# Design review: a minibinder for ribulose-phosphate 3-epimerase

The target is ribulose-phosphate 3-epimerase from Bombilactobacillus.

Target sequence: MNFDVIAPSILSADRLNLHRDLQTAIQGGAQMFHIDIMDGVFVPNLSFGPSFVQAIRKITSLPLDVHLMTINPENYLDELIADQADLINLHVESTNHIYRAIQKVQAAEIKAGIVLNPGTSISSVAPLLPLVDNVLVMSVNPGFGGQQFIYAMTQKIQKLAQLRKQNADYTYTIEVDGGINEQTAKLCKVAGAQIFVAGSYVFDHDIAQQIARLKEVLVIENS

Starting binder sequence: RRRRLTREEFREKRREYEDRADEIEEELERSGGDGDDAEELRARLRQASDEFFWAWFLGLRRP

Computed backbone of the complex, before any changes:
Amino acid sequence: MNFDVIAPSILSADRLNLHRDLQTAIQGGAQMFHIDIMDGVFVPNLSFGPSFVQAIRKITSLPLDVHLMTINPENYLDELIADQADLINLHVESTNHIYRAIQKVQAAEIKAGIVLNPGTSISSVAPLLPLVDNVLVMSVNPGFGGQQFIYAMTQKIQKLAQLRKQNADYTYTIEVDGGINEQTAKLCKVAGAQIFVAGSYVFDHDIAQQIARLKEVLVIENS
Amino acid sequence: RRRRLTREEFREKRREYEDRADEIEEELERSGGDGDDAEELRARLRQASDEFFWAWFLGLRRP
Repeated sequence: MNFDVIAPSILSADRLNLHRDLQTAIQGGAQMFHIDIMDGVFVPNLSFGPSFVQAIRKITSLPLDVHLMTINPENYLDELIADQADLINLHVESTNHIYRAIQKVQAAEIKAGIVLNPGTSISSVAPLLPLVDNVLVMSVNPGFGGQQFIYAMTQKIQKLAQLRKQNADYTYTIEVDGGINEQTAKLCKVAGAQIFVAGSYVFDHDIAQQIARLKEVLVIENS
Repeated sequence: RRRRLTREEFREKRREYEDRADEIEEELERSGGDGDDAEELRARLRQASDEFFWAWFLGLRRP
């Protein structure tokens, strides 16, 4: 599975001009949008609620990639399903019932992923790997944009890619979020990442140009 | 309506993509990897990759 997807993180967009920023990102070649939902408890910040996913659904047909950073994430799944999210990513650290939560999302015919904080090992989630559609590797501590990439996380990405190659029943995509720019995207691509979440690199600059740069860099980078 | 791929469907779609990618890579080697022909081949590889991603990620429409 060797494809490249740019998923701009809406957290970094101009909240007063969001529709404009998303349209510019689409023109630049964005393939999905990454929507961070933060409750101020699981992470020390507040961002968007589930109803925001419904609002974004109305202005684009691109896939919506939800990153759910809440305690008790089960409480939000019915609404996110009704909002027609395309991918719902749940932190393994956020619930004692991650396996059941993943099954609930998949029963609604929606892609379900797990999220690993920097300190969470792959071995601790091994039973989930044959079940999930996506593994999101956090390359920063979750909760804020604009942080620097944690280079040690490339080893985690590489291990996930190796395990998938060794196990025909493993079908998950590998997504990376945190500190993504041209250089770190190349590094993650070589390690086996396929979905690249970019926030400030895109929205703090010329949006369309930055997306086009990432797409070009990722296509050229072959291992 | 869309449904998830079965494991067998996934392997079939993956094989189709890999075969197409191999053909494009062989043509790229023959072109020497430079010039307008090589750029066109890279564009075709990107298109094939995107098509596989959408088939796998979004699933199949029900008849």

All structures here are computed rather than measured, so every effect on binding is a prediction.

## Round 1: R4Y/F10W

Note on R4Y/F10W: predicted binding stays about the same. Binder loop residue 4 trades its charge for an aromatic ring, and residue 10 in helix 1 gains a larger ring. Neither the starting binder nor this variant docks convincingly, so there are no contacts to compare. The start remains the parent sequence.

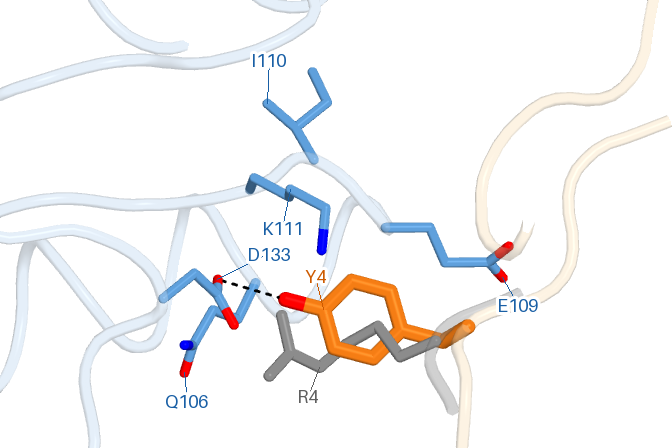
R4Y near target Q106, E109, I110, K111 and D133, with the old side chain gray, the new one orange and target residues blue. The close-ups each come from a single predicted structure, whose polar contacts are dashed; a bond that most other predictions lack is treated as absent in the text.

## Round 2: F10V

The F10V variant will presumably bind on par with the parent sequence. Shrinking this helix 1 side chain still leaves the binder without a reliable placement, and the mutation is dropped.

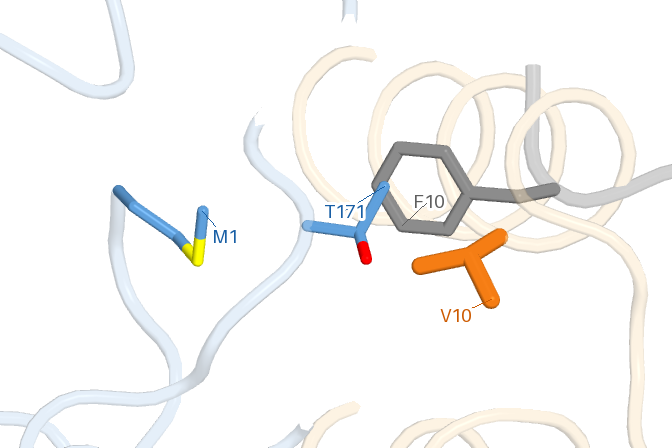
F10V beside target M1 and T171.

## Round 3: F52L

For F52L, modeled binding is far stronger than that of the parent sequence. The binder now takes a defined position, with L52 in helix 2 resting against target M1. Leucine is hydrophobic but smaller than phenylalanine, which may let the helix settle against the target's N-terminal segment. F52L is carried forward.

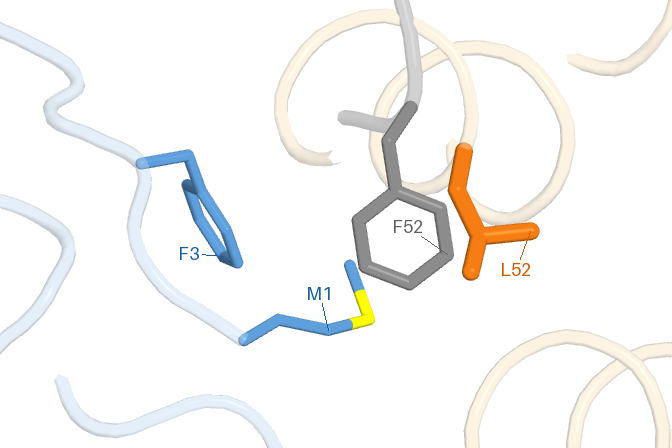
F52L beside target M1 and F3.

## Round 4: F57L

Note on F57L: predicted binding goes down. In helix 2, F57 lies against target M32, L87 and K111, whereas L57 meets target P63 and D86. The binder shifts: its R4 and R7 lose hydrogen bonds to the backbone of target E109 and L131, respectively, and R7 loses its salt bridge to target D133. In this background the ring seems to steady the arrangement, and F57 stays.

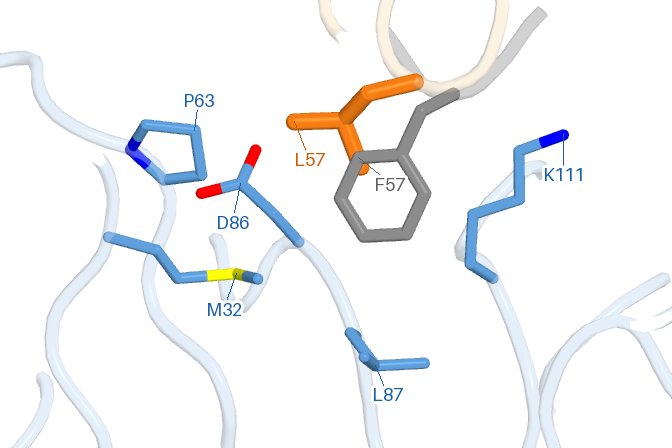
F57L among target M32, P63, D86, L87 and K111.

## Round 5: R46Q/G59W

The R46Q/G59W variant is expected to bind more weakly than the parent sequence. In helix 2, residue 46 moves from target N222 to K215, and the W59 backbone hydrogen-bonds to target K111, where glycine has no lasting contact.

As the binder shifts, its Y17 and D50 gain hydrogen bonds, its R4 swaps a hydrogen bond for a salt bridge with target E109, and its R7 lets go of target L131. These mixed changes do not clearly explain the decline. Neither mutation is kept.

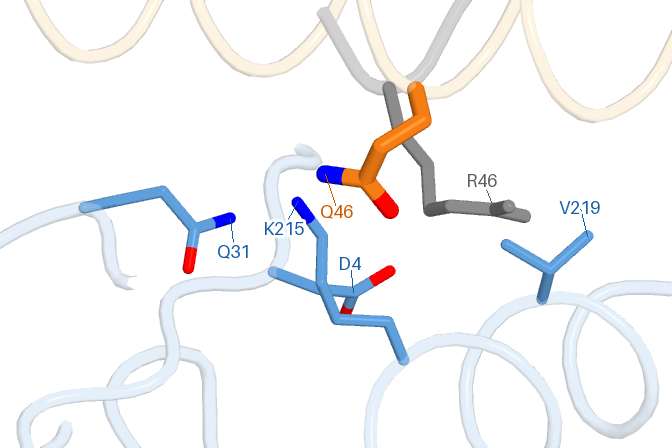
R46Q near target D4, Q31, K215 and V219, with the old binder laid onto the new pose.

## Round 6: R14Y/F53I

With R14Y/F53I, computed binding is far weaker than that of the parent sequence. In the parent, R14 in helix 1 touches target M1 and hydrogen-bonds to the backbone of target A168 and Y170, despite the like charge of target R164 nearby. Binder F53 in helix 2 nestles against target F3, V5 and T173. The variant has no dependable placement and is dropped; losing either the polar anchor or the aromatic packing could be responsible.

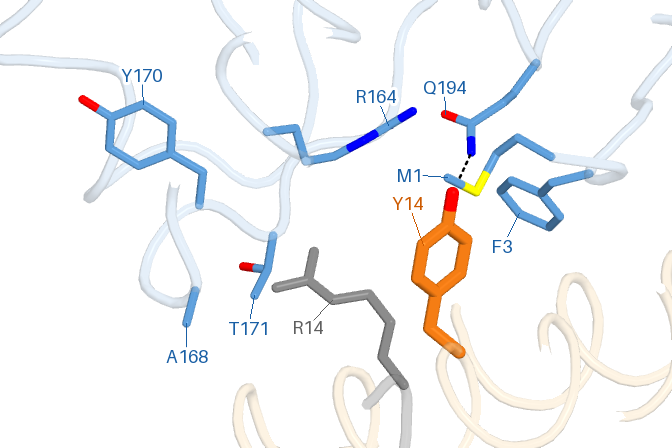
R14Y among target M1, F3, R164, A168, Y170, T171 and Q194.

## Round 7: R14P/R46Q

Note on R14P/R46Q: predicted binding falls sharply. The binder no longer docks convincingly. Proline cannot replace the hydrogen bonds from R14 to the target backbone and may also distort helix 1. That seems a likelier cause than disturbing the contact of R46 with target N222, though the pair does not separate them. The parent sequence stands.

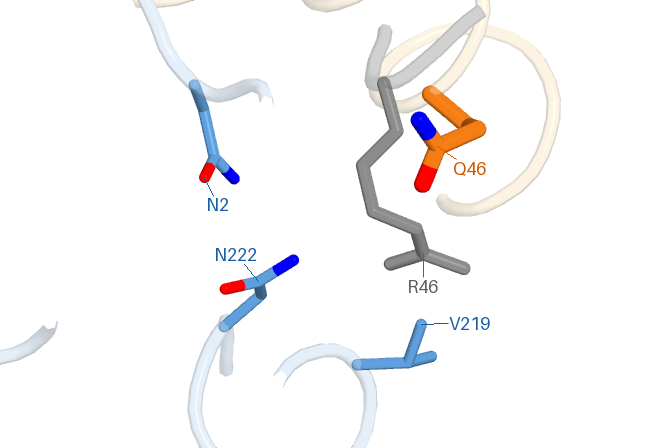
R46Q near target N2, V219 and N222, with the variant laid onto the earlier design's pose.

## Round 8: R14I/W56Q

The R14I/W56Q variant will presumably bind far more weakly than the parent sequence. Isoleucine has no side-chain donors for the target backbone, and glutamine removes the helix 2 ring that leans on target K111. No reliable pose remains, and the pair is dropped. Every R14 replacement shares this result, suggesting that the arginine matters, although each comes with a second mutation.

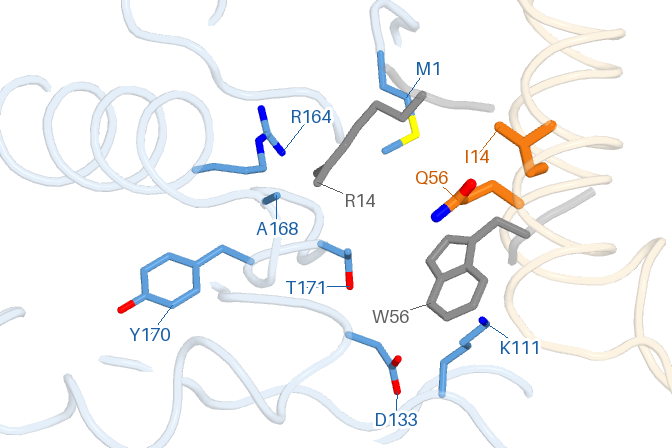
R14I/W56Q with target M1, K111, D133, R164, A168, Y170 and T171.

## Round 9: R7V/L52I

For R7V/L52I, modeled binding is far weaker than that of the parent sequence. Binder R7 in helix 1 forms a salt bridge with target D133 and hydrogen bonds with target T171 and the L131 backbone, none of which a valine side chain can supply. Isoleucine branches closer to the backbone than leucine and may fit less well against target M1. Either mutation could explain the loss of a defined pose, and neither is kept.

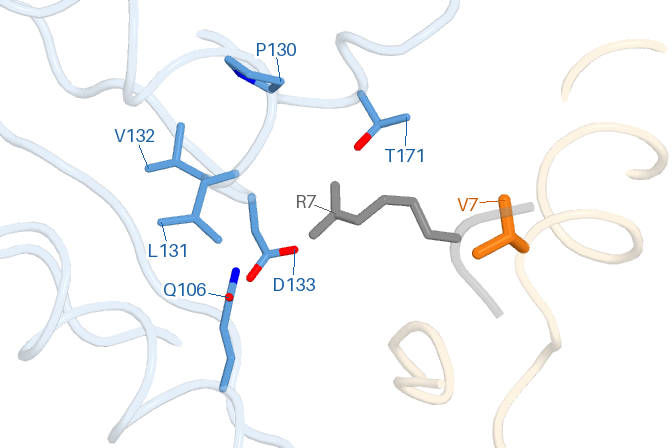
R7V among target Q106, P130, L131, V132, D133 and T171.

## Round 10: F57L/G59W

Note on F57L/G59W: predicted binding goes up. L57 gives up the ring's packing and only grazes target P63, but W59 lies against target K111 and D133 and hydrogen-bonds to K111 through its backbone. The binder shifts, its R4 trading a hydrogen bond for a salt bridge with target E109 and its S49 bonding to the backbone of target F3.

F57L alone is unfavorable in round 4, so G59W helps in the L57 background, though it fares poorly alongside F57 and Q46 in round 5. Perhaps the tryptophan needs a smaller residue at 57 to seat the helix well. Both mutations are carried forward.

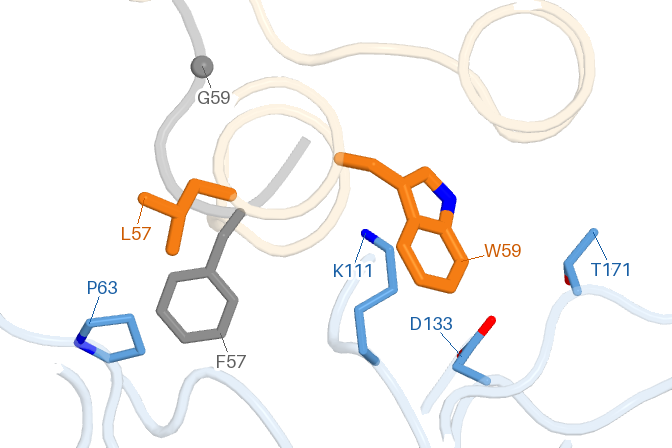
F57L/G59W near target P63, K111, D133 and T171, with the old binder laid onto the new pose.

## Round 11: E25M/L57F

The E25M/L57F variant is expected to bind far more weakly than the parent sequence. The binder adopts a different pose, with the restored F57 against target P63 and D86. In helix 1, M25 just brushes target N222, where E25 has no stable partner. The result fits the idea that F57 and W59 combine poorly, but E25M may contribute. Both mutations are dropped.

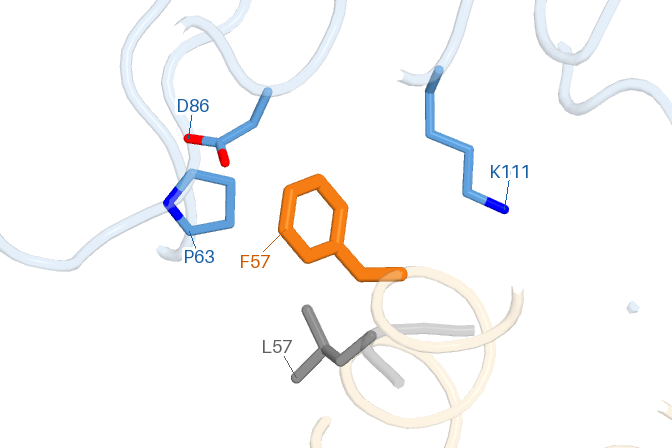
L57F beside target P63, D86 and K111.

## Round 12: L28F

With L28F, computed binding is weaker than that of the parent sequence. Neither side chain at this helix 1 position holds a target contact, yet the binder shifts. Its R4 loses the salt bridge to target E109, and its E39 approaches the like charge of target E216. The effect appears indirect, possibly through packing between the binder's helices. L28 stays.

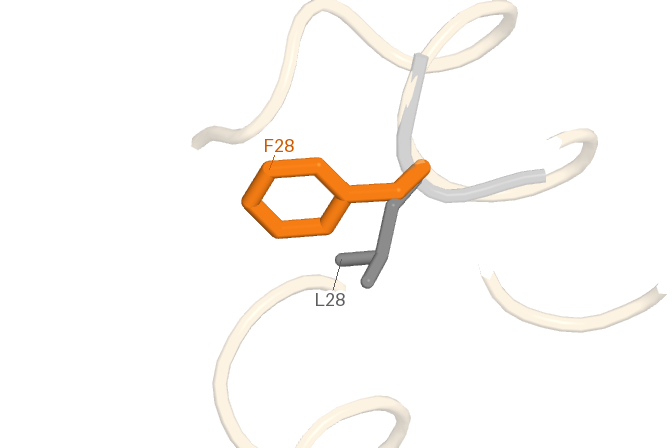
L28F, with the old binder laid onto the new pose and no target residue close enough to draw.

## Round 13: W56N

Note on W56N: predicted binding goes down. In the current parent sequence, W56 covers a largely hydrophobic patch of target F3, V5, M32, T173 and I195. N56 offers only a backbone hydrogen bond to target K111, and the shifted binder loses its salt bridges to target E109 and D133. Asparagine is probably too small and polar for the patch, and W56 stays.

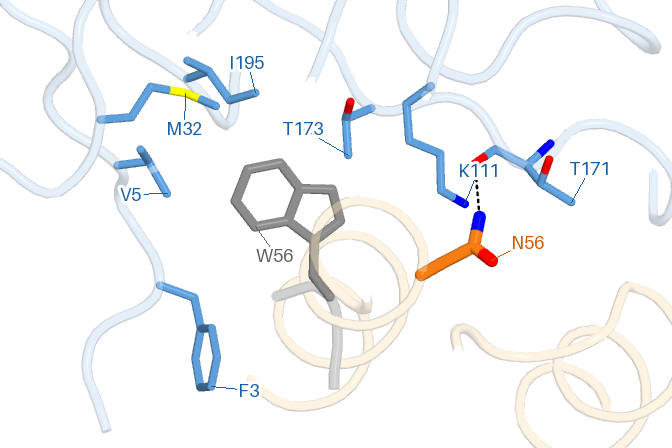
W56N among target F3, V5, M32, K111, T171, T173 and I195.

## Round 14: F10N/L28M

The F10N/L28M variant will presumably bind far more weakly than the parent sequence. Binder F10 only skims target T171, and neither N10 nor M28 holds a target contact. The binder shifts, gaining some hydrogen bonds but losing the R4 salt bridge to target E109 and the R7 bond to target L131. Direct contacts do not explain so large a decline. Neither mutation is kept.

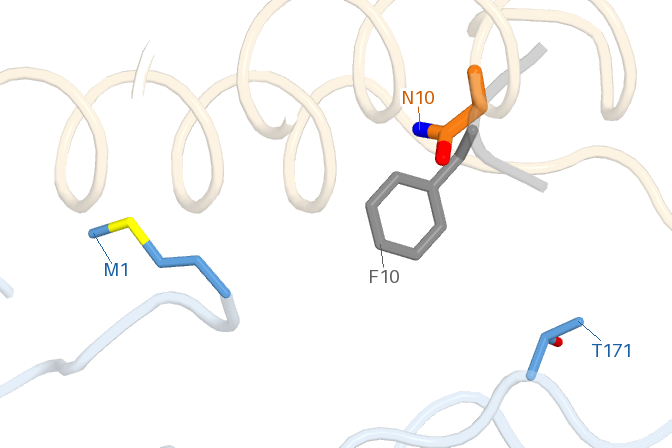
F10N beside target M1 and T171.

## Round 15: R46Q/L52M

For R46Q/L52M, modeled binding is stronger than that of the parent sequence. Where R46 hardly reaches target V219, Q46 sits against target I220 and hydrogen-bonds to its backbone. M52 keeps leucine's contact with target F3. Binder R14 gains bonds to the backbone of target R164 and N167, while binder R7 and S49 lose theirs to target L131 and F3.

The new glutamine contact is a plausible contributor, but R46Q also appears in the unfavorable pairs of rounds 5 and 7, and neither mutation is tested alone. Both are carried forward.

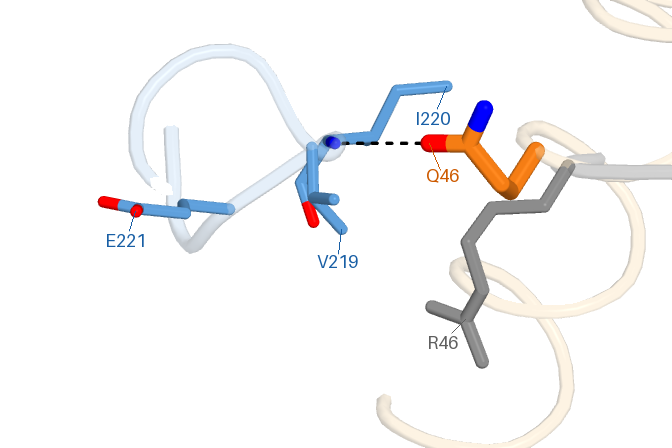
R46Q beside target V219, I220 and E221.

## Round 16: E26R/E40A

Note on E26R/E40A: predicted binding is essentially unchanged. Binder positions 26 in helix 1 and 40 in helix 2 have no persistent target contact before or after, which probably explains why their charge matters little. The parent sequence is retained.

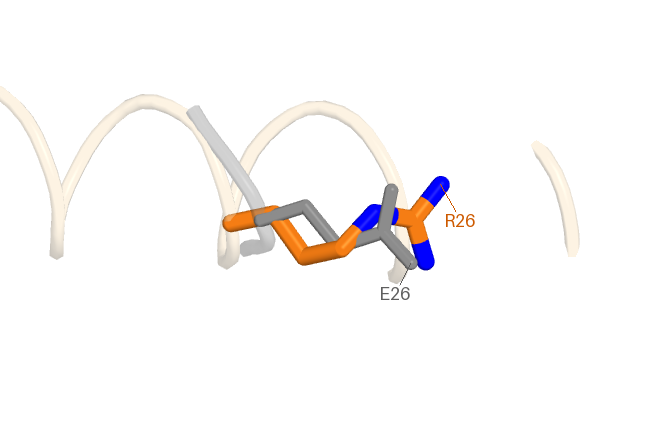
E26R, with no target residue close enough to draw.

## The final design and what the predictions favor

The best design comes from round 15 and carries R46Q/F52M/F57L/G59W. Its interface is confidently modeled, and its predicted binding is far stronger than that of the start.

Final binder sequence: RRRRLTREEFREKRREYEDRADEIEEELERSGGDGDDAEELRARLQQASDEMFWAWLLWLRRP

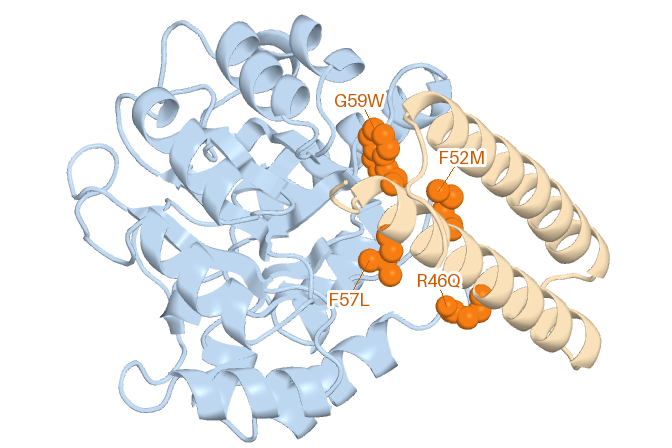
The final complex, with the target pale blue, the binder pale orange and side chains that differ from the start as orange spheres.

The predictions favor a hydrophobic face on binder helix 2 against target F3, V5 and their neighbors. That means a large aromatic at 56, leucine or methionine at 52, and probably phenylalanine at 53. Binder W59 suits target K111 when paired with L57, and Q46, alongside M52, reaches the backbone of target I220.

Around this core, the models favor long, charged side chains. Binder R4 and R7 pair with target E109 and D133, and binder R14 donates hydrogen bonds to the backbone of target R164, N167 and A168. Binder E18 and D22 pair with target K165, though no round tests them.

The predictions argue against phenylalanine at binder positions 28 or 52, a small polar residue at 56, and, less certainly, replacing R7 or R14, introducing F10N/L28M, or combining F57 with W59. Nearby mutations are best judged together, since one that lowers predicted binding alone can belong to a favorable pair.